# Fitting a nanobody to an archaeal thioredoxin

How does a binder cover greasy side chains without stranding the polar groups between them? This site on an archaeal thioredoxin, a small redox protein, posed that problem. Built largely from loops, it mixed tryptophan, valines and prolines with charged residues and backbone available for hydrogen bonding.

The target: MSRPVLTDFFATWCGPCKMQTPILEELKEKLGEQVEIRKVDVDQNMEAAMKYGIRVVPTLIIEKDGEVKEKLEGVTRADALEQLLKPLIEEE

The starting nanobody: QVQLQESGGGLVQPGGSLRLSCAASGDVDSIQAVGWYRQSPGKQRELVATISVLGFLYHVYSVKGRFTISRENAKNAWYLQMNSLKPEDTGVYYCHATFYDGGDSWGQGTQVTVSS

The predicted pose of the binder on its target:
């Protein structure tokens, strides 16, 4: 059983992207090892950004077993992310 | 050093359109991204949209579907196409550049007024 992966696609010129960081820290504190959280700088990893069709930052991608479950453009709150992640954590 | 010059502001009726331009001069190869901020009377300056030289975007939700930021291929010019303008879009619009070294630069602003 794999845990869901949440990837935060960001850029250093993106002021709103910085607001997402403490939200992800809050989420990780609550969910612990039930979720894997990654951060990807789109300017340093264009191949990853292209793979997921990332054009807008910040964008959060939620995956389970290599399958994209959610694509969220813009700063997203911890409670909204938890609601989306909980079913995936409990899946199988 | 980079200098930014805005143009294209003016008075327009609700539902109308304007196209803002930002021309960059100087050390333009240092630019990582260019964006537009706006400031309404009595409010703080807010980010509207940004586009990087690699084509990644940010835009505030309130302008989604109405405003389009773009870069001219002839170089060193950025545009904000503003459609379906509302009175709440009224304000001074500033061009803003961020640089690879972490610095930034501002234009002097152009007034947009949406009123009947």
């Amino acid at each position: 059983m794999s845990r869901p992966v949440l990837t935060d696609f960001f850029a250093t010129w993106c002021g709103p992207c910085k607001m997402q960081t403490p939200i992800l820290e809050e989420l990780k504190e609550k969910l612990g090892e039930q979720v894997e959280i990654r951060k990807v700088d789109v300017d340093q990893n264009m191949e990853a950004a292209m793979k997921y069709g990332i054009r807008v930052v910040p964008t959060l991608i939620i995956e389970k077993d290599g399958e994209v479950k959610e694509k969220l453009e813009g700063v997203t709150r911890a409670d909204a992310l938890e609601q989306l992640l909980k079913p995936l954590i409990e899946e199988e | 050093q980079v200098q930014l010059q805005e143009s294209g502001g003016g008075l327009v009726q609700p539902g109308g359109s304007l196209r803002l331009s930002c021309a960059a001069s100087g050390d333009v190869d240092s630019i990582q991204a260019v964006g537009w901020y706006r400031q309404s009377p009595g409010k703080q300056r807010e980010l509207v949209a940004t586009i990087s030289v690699l084509g990644f975007l940010y835009h505030v939700y309130s302008v989604k579907g109405r405003f389009t930021i773009s870069r001219e291929n002839a170089k060193n010019a950025w545009y904000l196409q503003m459609n379906s303008l509302k009175p709440e879009d009224t304000g001074v619009y500033y061009c803003h550049a961020t640089f690879y070294d972490g610095g930034d630069s501002w234009g002097q602003g152009t007034q947009v007024t949406v009123s009947s």

All structures were computed and each outcome came from comparing modelled interfaces, so nothing was measured. Numbering runs sequentially along each chain, with no antibody scheme.

Initially, the nanobody's Gln32 and Ala33, in its first binding loop (CDR1), joined Thr50 and Ser52 of CDR2 around target Trp13. The rest of the interface came from CDR2's Leu54, Phe56, Leu57 and Tyr58. Each design added mutations to the current lead, the best nanobody so far.

## Asp33 and Phe57

Aspartate in place of Ala33 and phenylalanine in place of Leu57 were evaluated together, and the prediction was strongly unfavorable. No reliable pose emerged. Ala33 had rested on target Trp13, where burying a charge could be costly, while Leu57 had paired its backbone with target Arg55 and Val57. Neither mutation was isolated.

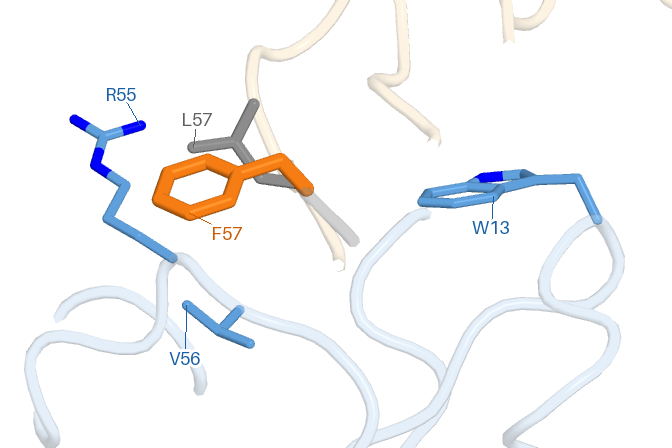
Phenylalanine in place of Leu57 near target Trp13, Arg55 and Val56, with the old side chain gray, the new one orange and target residues blue. Here and below, any dashes link polar atoms that lie close in one sampled model; the text counts only contacts that most of the models share.

## Asn54 and Ile57

With asparagine in place of Leu54 and isoleucine in place of Leu57, predicted affinity was higher, and this design became the current lead. Leucine had merely leaned on target Asp43; asparagine's amide hydrogen-bonded to it while still touching target Met46. Ile57 kept the backbone bonds but lost contact with target Val56, and the nanobody's Gln32 gained a hydrogen bond to target Thr12. Giving the aspartate a polar partner plausibly helped, though the mutations shared the credit.

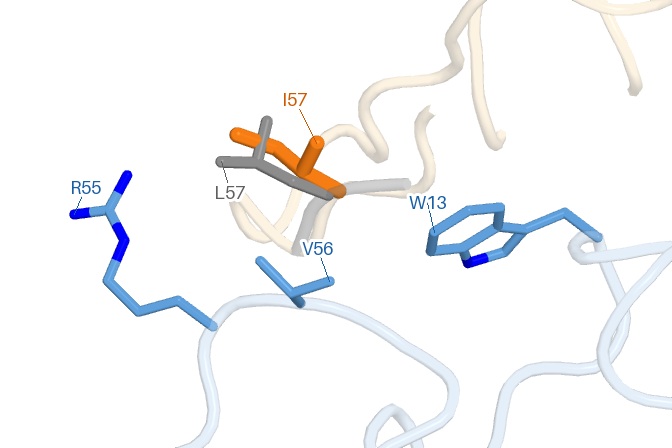
Isoleucine in place of Leu57, with target Trp13, Arg55 and Val56.

## Met58

As a result of methionine in place of Tyr58, predicted affinity was lost. Methionine kept tyrosine's contacts with target Cys14 and Pro16 and even added target Val57, so the contacts alone did not explain the drop. A flat ring may suit proline better than a flexible chain does.

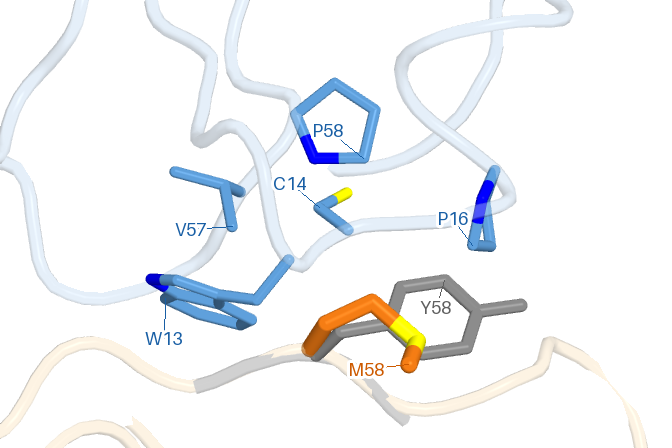
Methionine in place of Tyr58, with target Trp13, Cys14, Pro16, Val57 and Pro58.

## His52 and Thr57

Histidine in place of Ser52, with threonine in place of Ile57, was a large predicted regression from the current lead. The model could not place the nanobody with confidence. Histidine may have been too bulky for serine's spot against target Trp13, although threonine also made the backbone-pairing position more polar.

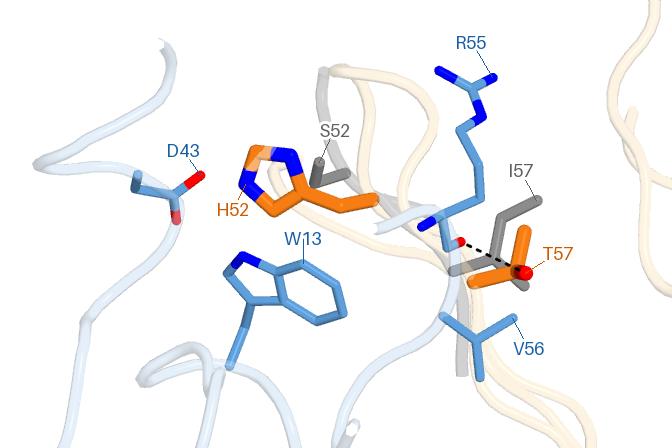
Histidine in place of Ser52 and threonine in place of Ile57, with target Trp13, Asp43, Arg55 and Val56.

## Ile54 and Leu56

The design with isoleucine in place of Asn54 and leucine in place of Phe56 decreased sharply in predicted affinity, leaving its pose uncertain. Isoleucine could not supply the hydrogen bond to target Asp43. Phe56 had nestled among target Trp13, Val42, Met46, Ala49, Ile54 and Arg55, a largely nonpolar pocket that leucine might underfill.

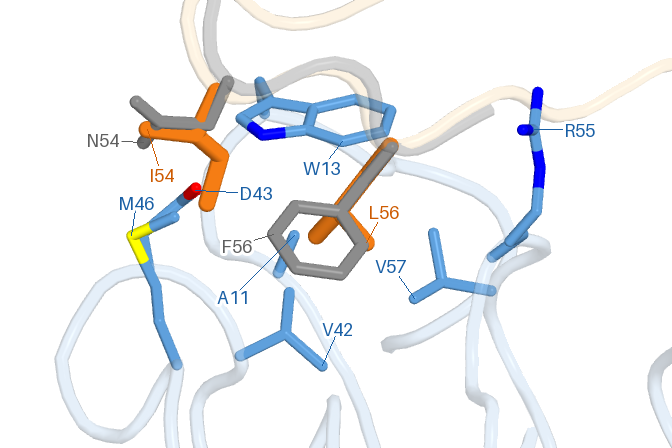
Isoleucine in place of Asn54 and leucine in place of Phe56, laid onto the earlier design's pose, with target residues including Trp13, Val42, Asp43 and Met46.

## Leu56 and Asp57

For leucine in place of Phe56 with aspartate in place of Ile57, the computed call was strongly unfavorable. Again there was no trustworthy pose. Losing the ring was a common suspect with the previous design, but aspartate, which tends to disfavor strand-like backbone, could also have disturbed the pairing with the target.

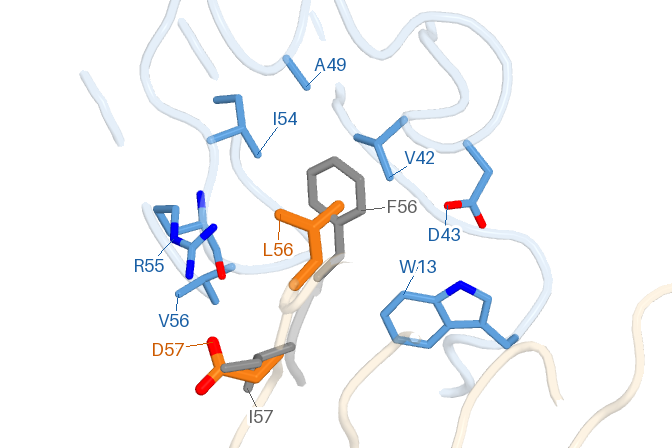
Leucine in place of Phe56 and aspartate in place of Ile57, with target residues including Trp13, Val42, Ile54 and Arg55.

## Val52 and His55

With valine in place of Ser52 and histidine in place of Gly55, expected affinity was far lower. No convincing complex formed in the model. Valine added a branch beside target Trp13. Gly55 had only grazed target Arg55, but glycine permits turns that other residues resist, so either mutation could have distorted CDR2.

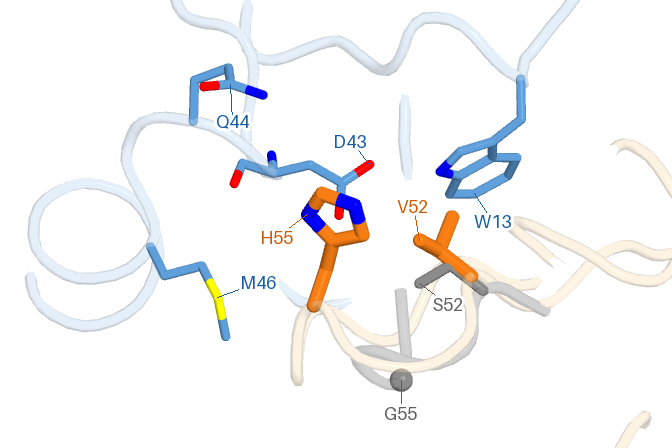
Valine in place of Ser52 and histidine in place of Gly55, laid onto the earlier design's pose, with target Trp13, Asp43, Gln44 and Met46.

## Val57 and Met58

Valine in place of Ile57 and methionine in place of Tyr58 brought a loss of predicted affinity. Valine preserved the backbone bonds and picked up target Val56. Methionine touched target Pro16 and Val57 but missed tyrosine's contact with Cys14. Having fared worse alone, methionine was the likelier cause.

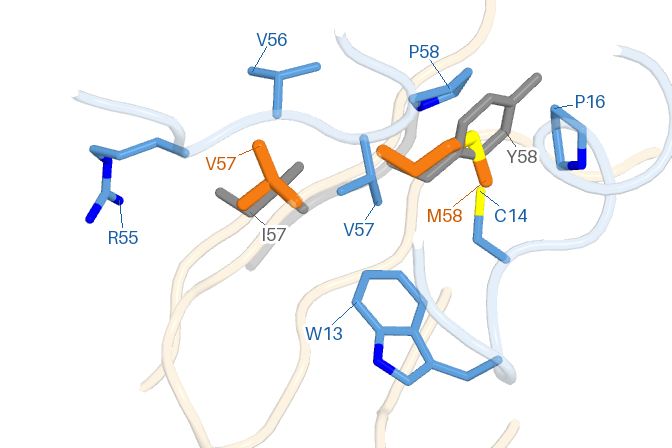
Valine in place of Ile57 and methionine in place of Tyr58, with target residues including Cys14, Pro16, Val56 and Val57.

## Ser54

Serine in place of Asn54 was a predicted step back from the current lead. Contact with target Met46 survived, but the hydrogen bond to target Asp43 disappeared. Polarity alone seemed insufficient: the shorter serine probably lacked asparagine's reach.

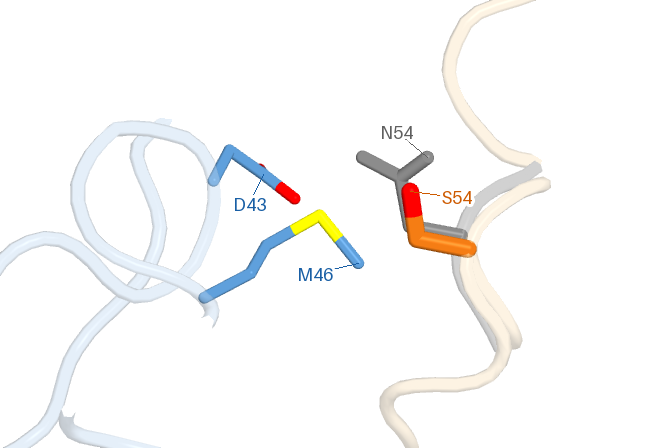
Serine in place of Asn54, with target Asp43 and Met46.

## Gly52

Glycine in place of Ser52 increased predicted affinity, and this design became the current lead. Serine had pressed against target Trp13, whereas glycine scarcely brushed it. Less contact did not itself explain the gain, but removing the side chain may have relieved crowding or let the loop relax.

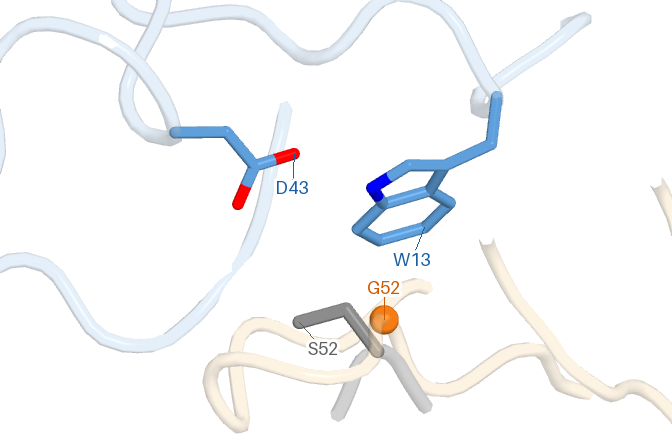
Glycine in place of Ser52, with target Trp13 and Asp43.

## Ile98

Isoleucine in place of Thr98 was evaluated next, and the predicted effect was neutral. This CDR3 position went from skimming target Trp13 to lying against it. The added nonpolar contact brought no clear benefit, and the mutation was not kept.

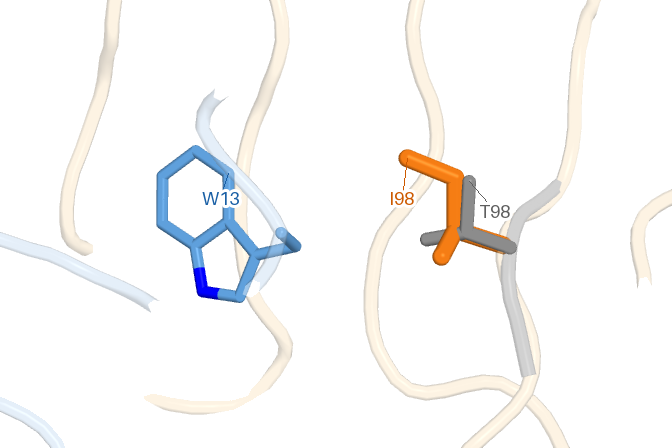
Isoleucine in place of Thr98, with target Trp13.

## Arg29 and Ile98

With arginine in place of Asp29 and isoleucine in place of Thr98, predicted affinity was similar to the current lead's. Isoleucine again met target Trp13. Neither residue at CDR1 position 29 held a lasting contact with the target, probably why reversing its charge mattered little. Both mutations were set aside.

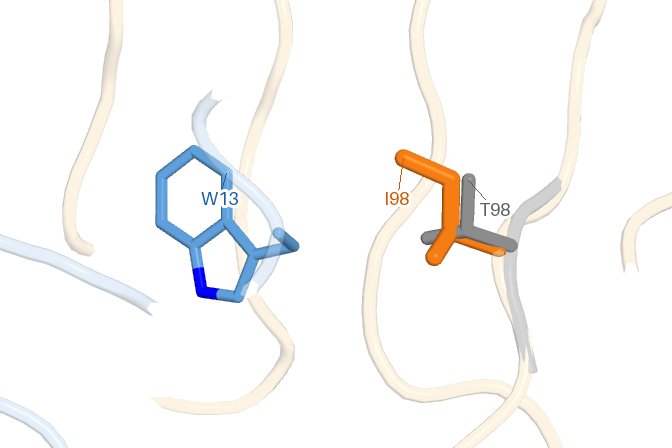
Isoleucine in place of Thr98 in this paired design, with target Trp13.

## Ile56 and Val57

As a result of isoleucine in place of Phe56 and valine in place of Ile57, much predicted affinity was lost. Isoleucine kept target Val42, Met46 and Arg55 and gained Val56 and Val57, but gave up Trp13, Ala49 and Ile54. The nanobody's new valine retained the backbone bonds and touched target Val56, so incomplete filling of the pocket seemed the better explanation.

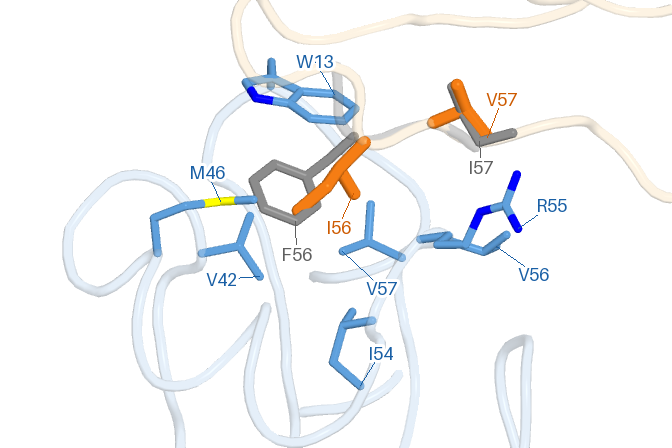
Isoleucine in place of Phe56 and valine in place of Ile57, with target residues including Trp13, Val42, Met46 and Ile54.

## Trp50 and Tyr56

Tryptophan in place of Thr50, with tyrosine in place of Phe56, marked a steep predicted regression. The pose was unresolved. Tryptophan may have crowded target Trp13, which threonine had touched, or tyrosine may have pushed its hydroxyl into the nonpolar pocket.

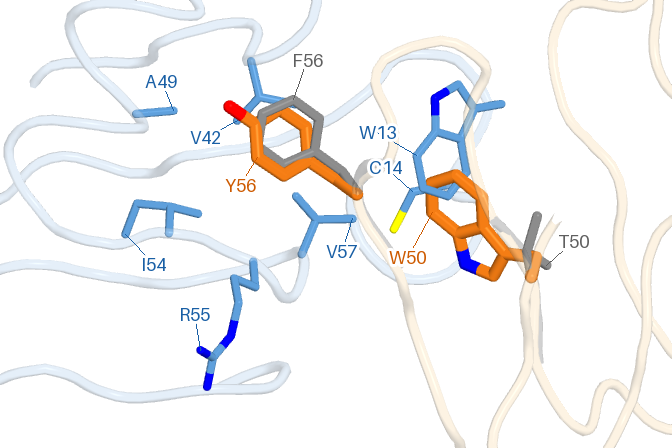
Tryptophan in place of Thr50 and tyrosine in place of Phe56, laid onto the earlier design's pose, with target residues including Trp13, Val42, Ala49 and Ile54.

## Phe57 and Leu98

Phenylalanine in place of Ile57 and leucine in place of Thr98 raised predicted affinity, making this design the current lead. Phe57 kept the backbone bonds and added packing against target Arg55 and Val56. Leu98 settled onto target Trp13, and the nanobody's Phe56 gained target Val57.

Isoleucine's neutral showing at position 98 pointed toward the new ring as the source, but leucine has a different shape and neither mutation was tested alone. Phe57's success here also cast suspicion on Asp33 in the first design.

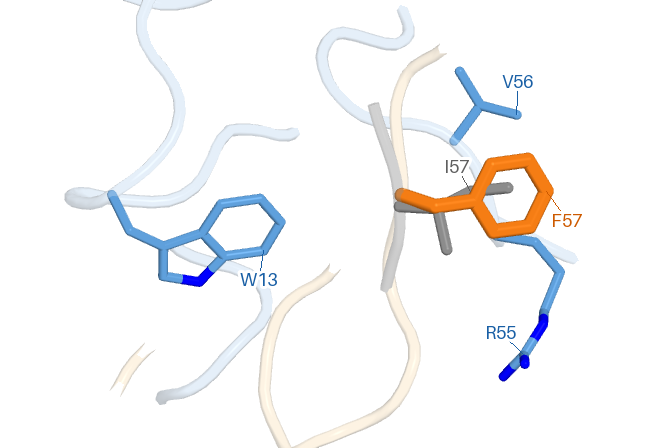
Phenylalanine in place of Ile57, with target Trp13, Arg55 and Val56.

## Val50

For valine in place of Thr50, the computed call was neutral, and threonine stayed. The two similarly shaped side chains both rested on target Trp13, suggesting that threonine's hydroxyl contributed little.

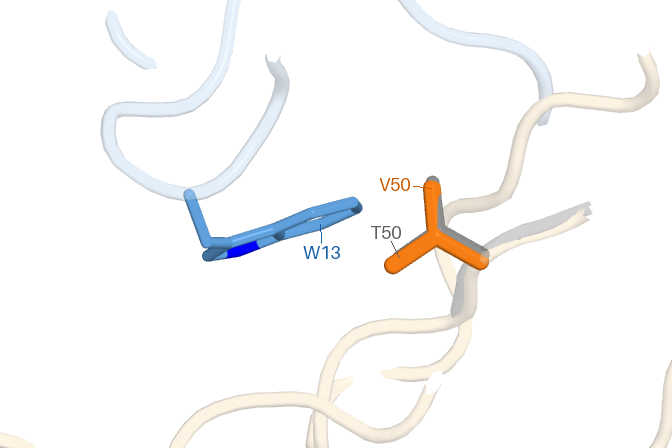
Valine in place of Thr50, with target Trp13.

## Pro52 and Tyr57

With proline in place of Gly52 and tyrosine in place of Phe57, predicted affinity was far lower. No dependable pose was found. Proline restricts the backbone and may have bent CDR2 beside target Trp13, though tyrosine's extra hydroxyl near target Arg55 and Val56 could not be ruled out.

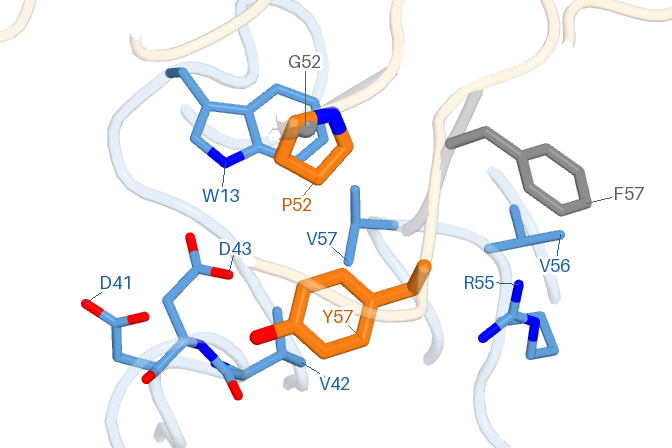
Proline in place of Gly52 and tyrosine in place of Phe57, laid onto the earlier design's pose, with target residues including Trp13, Arg55, Val56 and Val57.

## What this target wants

The best design carried Gly52, Asn54, Phe57 and Leu98. It was predicted to bind far better than the start, with a confidently modelled interface.

Its sequence: QVQLQESGGGLVQPGGSLRLSCAASGDVDSIQAVGWYRQSPGKQRELVATIGVNGFFYHVYSVKGRFTISRENAKNAWYLQMNSLKPEDTGVYYCHALFYDGGDSWGQGTQVTVSS

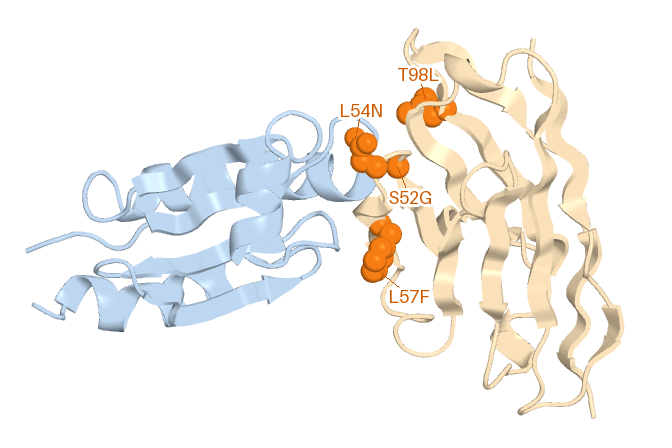
The final complex, with the target pale blue, the nanobody pale orange and side chains that differ from the start as orange spheres.

The predictions favored an interface centered on CDR2 and three aromatic rings. The nanobody's Phe56 filled the pocket by target Trp13, Val42, Ala49 and Ile54. Its Phe57 covered target Arg55 and Val56 while bonding backbone to backbone with Arg55 and Val57. Its Tyr58 lay on target Pro16, Val57 and Pro58, with framework Leu47 also reaching Pro16. Beside these, Asn54 supplied an amide long enough to reach target Asp43, and Gln32 hydrogen-bonded to target Thr12.

Around target Trp13, the predictions favored compact nanobody residues: alanine at 33, threonine or valine at 50 and glycine at 52, with room for leucine at 98. They argued directly against serine at 54 and methionine at 58. On the weaker evidence of paired mutations, they also discouraged replacing Phe56 or Gly55, putting threonine or aspartate at 57, introducing charge at 33, or adding bulk at 50 and 52.